Fitting a nanobody to a Cro/Cl family regulator

A binder to this site must cover greasy side chains while accommodating the charges beside them. The target, a Cro/Cl family transcriptional regulator from a Gammaproteobacteria bacterium, presents leucines and a methionine among lysines and acidic residues, on a surface of helices, strands and loops. All structures here are models, and every effect on binding is a computed judgement of the modelled interface, with nothing measured.

Target sequence: MQGVPLKQLVAELGPAKVGKMLGVSHQGITKAVEAGRDIVITLLSDGKAKGVERSEFPKAKKKAAPD

Starting nanobody: DVQLVESGGGLVQAGGSLRVSCAASGRTSDIVVVGWFRQAPGKEREFVAAIIWGGRSTYYADSVKGRFTISRDSAKNTVYLQMNSLKPEDTAVYYCAALEVPDDEDDDDYEPPNYWGQGTQVTVSS

Residues are numbered sequentially along each chain, not by an antibody scheme. Mutations are always in the nanobody, and each round is built on and compared with the running best, initially the starting design.

Round 1 makes V101F/D107E in CDR3. Val101 rests against the target's helical Lys20 and Met21, while Asp107 only grazes Lys20. The modelled interface deteriorates, and the complex is too uncertain to assign new contacts. A phenyl ring may be too bulky for the valine's place, though the longer acid could also contribute.

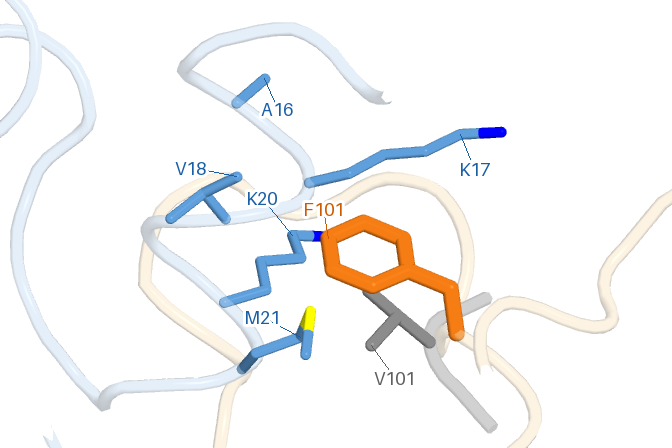
V101F near target Lys17, Lys20 and Met21, with the old side chain gray, the new one orange and target residues blue. Dashes in these pictures mark polar contacts in a single prediction; a bond that most other predictions lack is treated as absent in the text.

Round 2 tries V33I/V101W. Val33 in CDR1 lightly brushes the target's Met21 and Leu43, and Val101 lies on its Lys20 and Met21. The pair is predicted to be deleterious. No reliable pose emerges, but a second setback with an aromatic at 101 suggests limited room there.

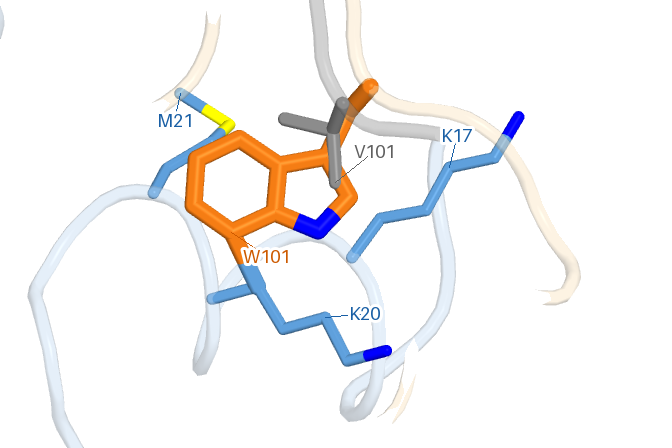
V101W beside target Lys17, Lys20 and Met21.

Round 3 combines S57N/N114Y. Ser57 in CDR2 hydrogen-bonds to the target's Glu12, and Asn114 in CDR3 to the backbone of its Asp46. The variant is a poorer predicted binder, with no dependable placement. Either substitution could disturb a short polar contact, and their effects cannot be separated.

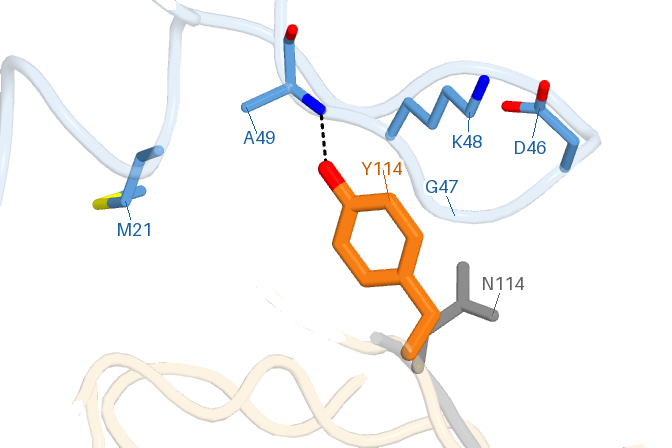
N114Y with target Asp46, Gly47 and Lys48.

Round 4 introduces I52R/Y59Q in CDR2. Ile52 contacts the target's Leu9 and Leu13, while Tyr59 leans on its Val4 and hydrogen-bonds to its Gln8. The change is predicted to be damaging. The model offers no trustworthy contacts, but placing a charged arginine against leucines is a plausible cost.

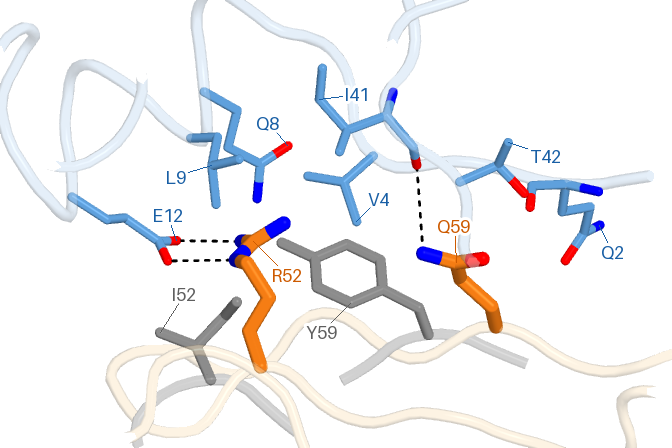
I52R/Y59Q among target Val4, Gln8, Leu9 and Glu12.

Round 5 tests V32A/Y59H, altering a CDR1 valine that touches the target's Met21 and the tyrosine that meets its Val4 and Gln8. The pair is predicted to be neutral and is not kept. Both large-to-smaller changes may be acceptable, although an uncertain pose makes this weak evidence.

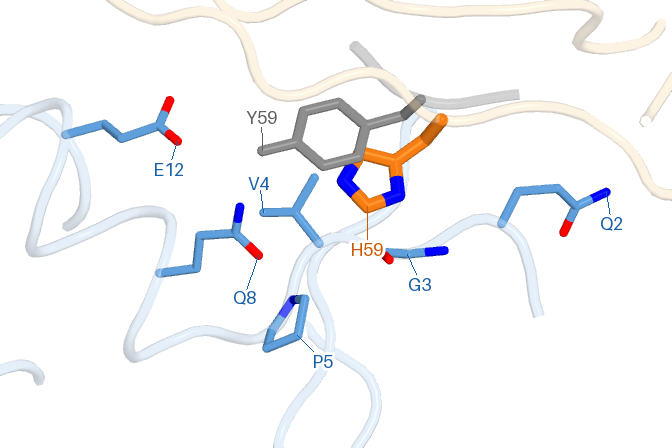
Y59H near target Val4, Gln8 and Glu12.

Round 6 makes P102Q in CDR3, where the proline's backbone hydrogen-bonds to the target's Lys20. The modelled interface improves, and this becomes the running best. Gln102 keeps the same backbone bond, so the contacts do not explain the gain. Removing the proline ring may let the loop settle more comfortably.

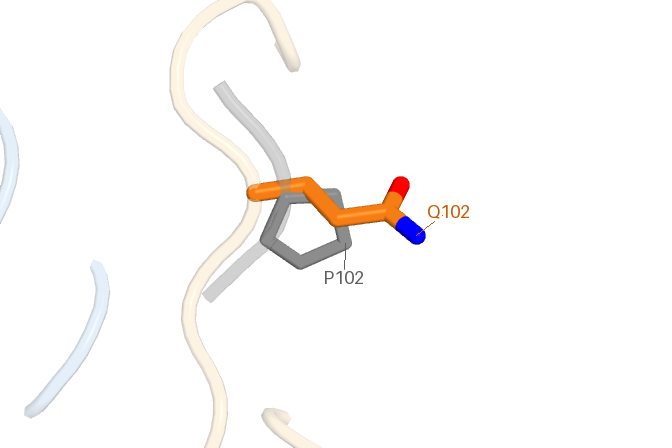
P102Q, with no target residue close enough to be drawn.

Round 7 tries S57W. In the running best, Ser57 hydrogen-bonds to the target's Gln8 and Glu12. The mutation is predicted to be tolerated, without a gain, and serine stays. Trp57 lies across the target's Val4, Pro5 and Gln8, while the nanobody's Tyr59 exchanges its bond to Gln8 for one to the target's Leu43 backbone. Added packing seems roughly to offset the lost polar contacts.

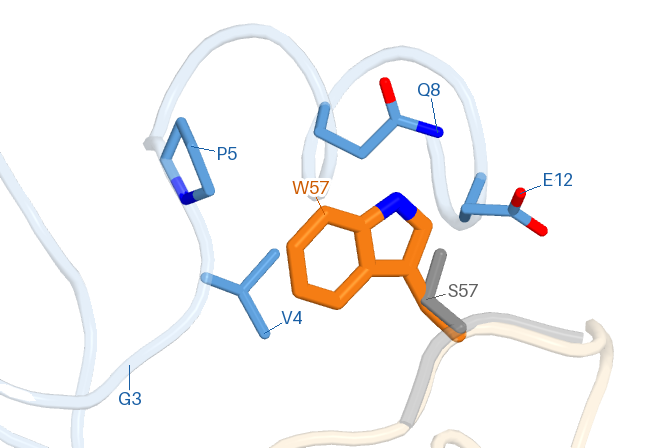
S57W alongside target Val4, Pro5, Gln8 and Glu12.

Round 8 pairs G35N/N114Y. Gly35 in CDR1 has no steady contact with the target, whereas Asn114 bonds to the target's Asp46 backbone. The result is a poorer predicted binder that the model cannot place with confidence. Tyr114 again comes under suspicion, though adding a side chain at 35 could strain the nanobody itself.

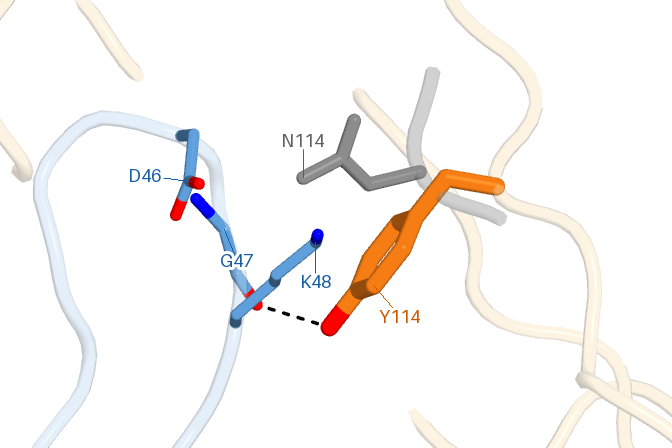
N114Y next to target Asp46, Gly47 and Lys48.

Round 9 makes L99F, replacing a CDR3 leucine that sits against the target's Met21. The modelled interface deteriorates sharply. No credible pose survives, but this single mutation suggests that hydrophobicity alone is insufficient: the space probably cannot take a broad, rigid ring.

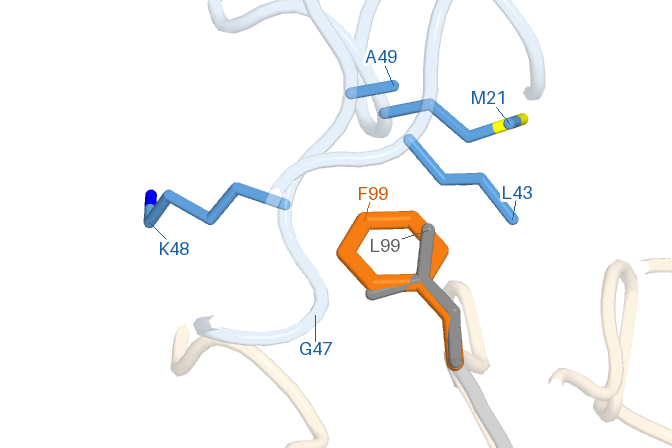
L99F amid target Met21, Leu43, Lys48 and Ala49.

Round 10 introduces V101F/E105D. Val101 now touches the target's Lys17, Lys20 and Met21, and Glu105, also in CDR3, only skims Lys20. The pair is predicted to be strongly deleterious, leaving the binding geometry unresolved. Every variant with an aromatic at 101 has fared badly, consistent with crowding against the helix, although each carries a second mutation.

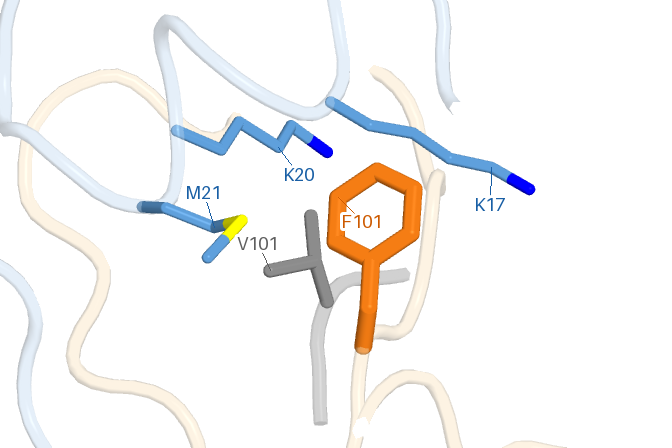
V101F facing target Lys17, Lys20 and Met21.

Round 11 tests Y59N alone, removing the ring that meets the target's Val4 and bonds to its Gln8. It is predicted to be neutral, and the running best stands. Asn59 touches the target's Gly3 and hydrogen-bonds to the backbone of Gln2 and Gly3. The nanobody's Ala50 and Ser57 also gain contact with target Leu43 and Val4, respectively. These interactions apparently compensate for the tyrosine.

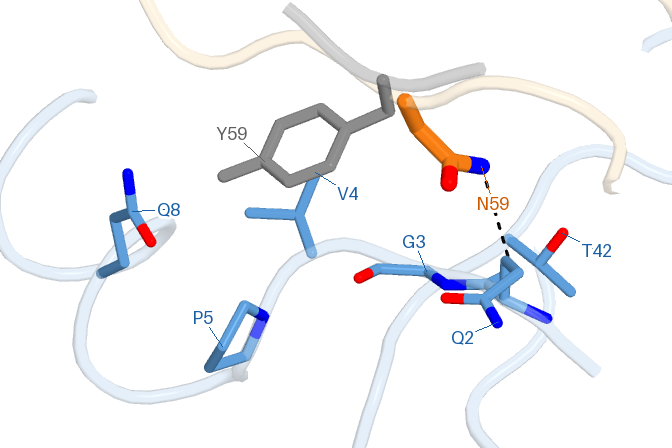
Y59N by target Gln2, Gly3, Val4 and Gln8.

Round 12 makes P112L in CDR3, where the proline nestles against the target's Met21. The mutation is predicted to be damaging, and its contacts cannot be read reliably. Proline may both fit the methionine and hold the loop in shape, in which case its role differs from that of the proline at 102.

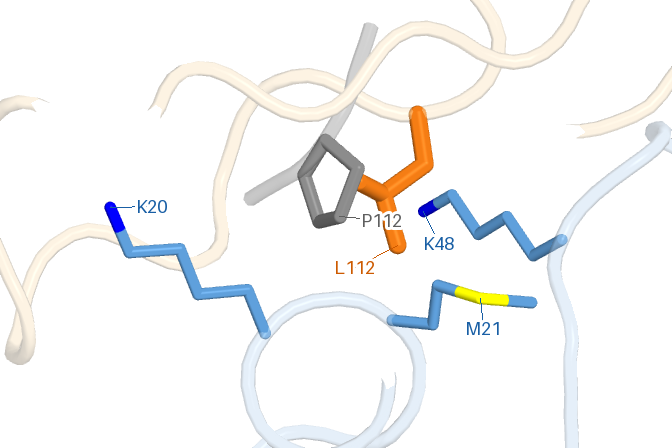
P112L near target Lys20, Met21 and Lys48.

Round 13 combines I52Y/Y59N. Ile52 touches the target's Leu9, Glu12 and Leu13, and Tyr59 still meets its Val4 and Gln8. The variant is a far better predicted binder and becomes the running best. Tyr52 spans the target's Val4, Leu9 and Met21, while Asn59 contacts its Gly3 and Val4 and hydrogen-bonds to its Thr42. The Ala50 and Ser57 contacts of round 11 return, and the nanobody's Lys65 bonds to target Gln2. Since Y59N alone is neutral, the gain probably comes from the new ring covering a hydrophobic patch, though it may depend on the smaller neighbour at 59.

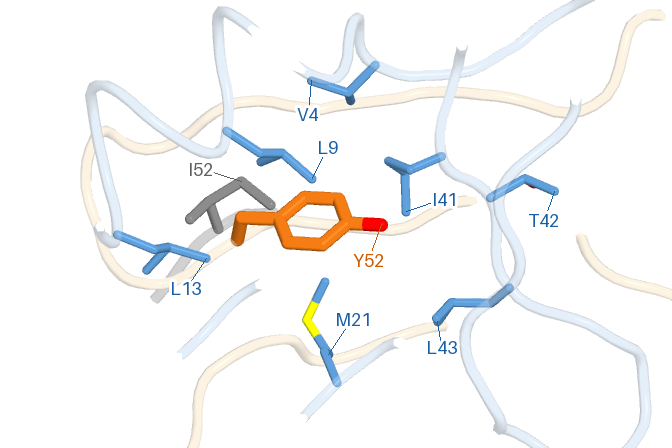
I52Y among target Val4, Leu9, Leu13 and Met21.

Round 14 tries L99I/N114I. Leu99 now makes only glancing contact with the target's Met21, Gly47 and Ala49, and Asn114 bonds to its Asp46 backbone. The pair is predicted to be advantageous and is carried forward. Ile99 settles against the target's Met21, Lys48 and Ala49, and Ile114 against its Gly47 and Lys48. The nanobody's Asn59 gains a bond to the target's Gly3 backbone, while Lys65 loses its bond to Gln2. Compact branched side chains seem to suit this strand, but neither mutation can be credited alone.

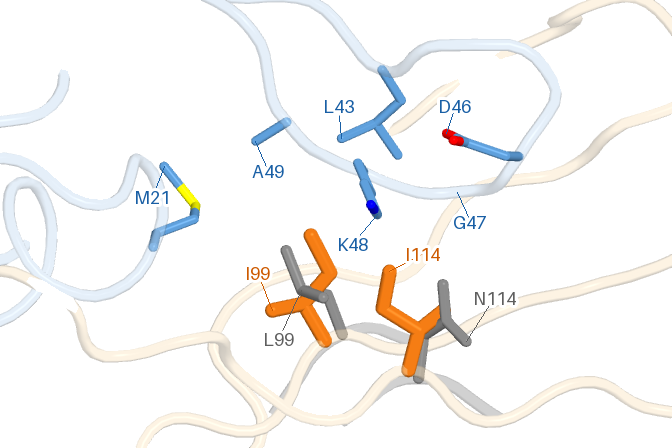
L99I/N114I with target Met21, Gly47, Lys48 and Ala49.

Round 15 makes V32I, enlarging the CDR1 valine that touches the target's Met21. It is predicted to be neutral, so valine remains. Ile32 reaches the target's Leu13 and Lys17 as well, but the nanobody's Ile99 loses contact with target Ala49. The extra reach may merely redistribute the packing.

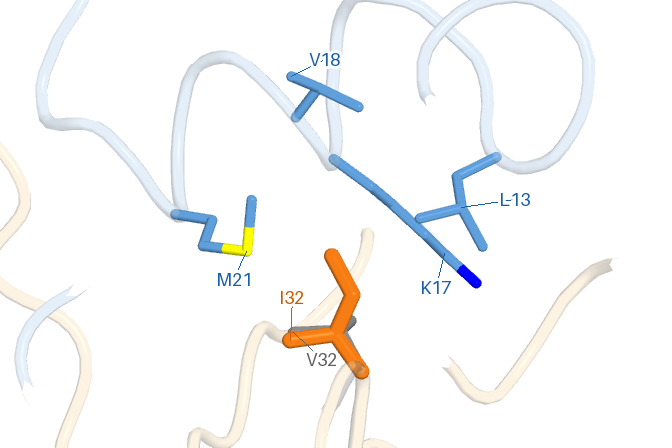
V32I close to target Leu13, Lys17 and Met21.

Round 16 tests I114Y, replacing the isoleucine that lies on the target's Gly47 and Lys48. The modelled interface deteriorates, and isoleucine is retained. Tyr114 touches the same residues, and the nanobody's Phe37 and Asp62 even gain contact with target Leu44 and Gln2, respectively, so the contacts do not account for the loss. A poor fit for the ring would agree with rounds 3 and 8.

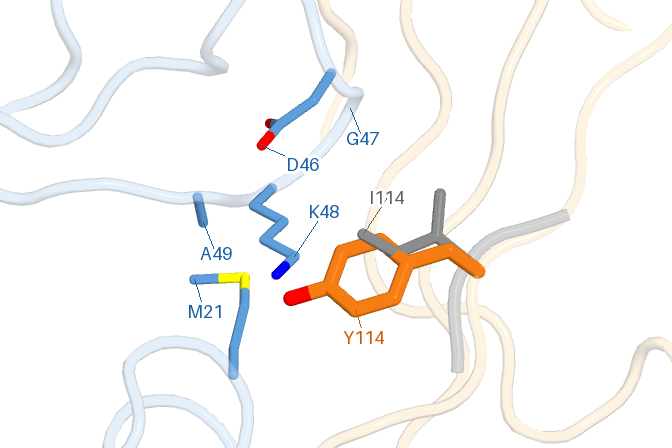
I114Y against target Gly47 and Lys48.

The best design overall is that of round 14, carrying I52Y/Y59N/L99I/P102Q/N114I. It is a far better predicted binder than the start, although its modelled interface is only moderately confident.

Final nanobody: DVQLVESGGGLVQAGGSLRVSCAASGRTSDIVVVGWFRQAPGKEREFVAAIYWGGRSTNYADSVKGRFTISRDSAKNTVYLQMNSLKPEDTAVYYCAAIEVQDDEDDDDYEPPIYWGQGTQVTVSS

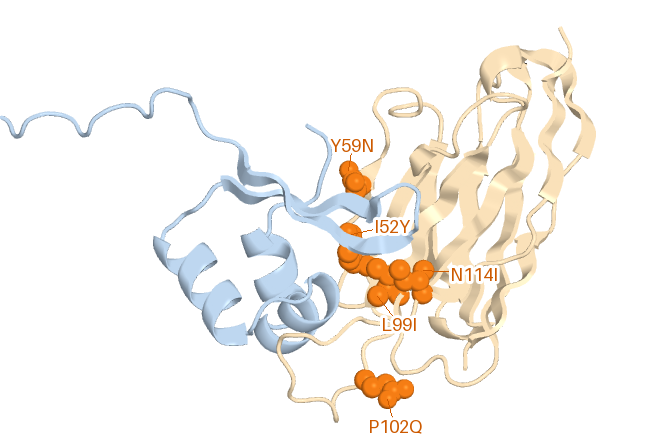
The whole final complex, with the target pale blue, the nanobody pale orange and the side chains that differ from the start as orange spheres.

For this target, the predictions favor hydrophobic cover of carefully chosen size around Met21. Nanobody position 52 suits a tyrosine reaching the target's Val4, Leu9 and Met21, in company with a small polar Asn59 that bonds to its Gly3 and Thr42. Compact aliphatic residues are preferred at 99, 101 and 114, facing the target's helix and its strand around Lys48, as is proline at 112. Glutamine is favored over proline at 102, while positions 32 and 57 allow some variation without predicted gain.

The model also retains contacts that no round tests: the nanobody's Phe37 and Phe47 on target Leu43, Arg45 bonded to the target's Ser45 backbone, Trp116 on its Asp46 and Gly47, and Glu111 in a salt bridge with its Lys48. The predictions argue most directly against phenylalanine at 99, leucine at 112 and tyrosine at 114. On the weaker evidence of paired mutations, they also disfavor aromatics at 101 and arginine at 52.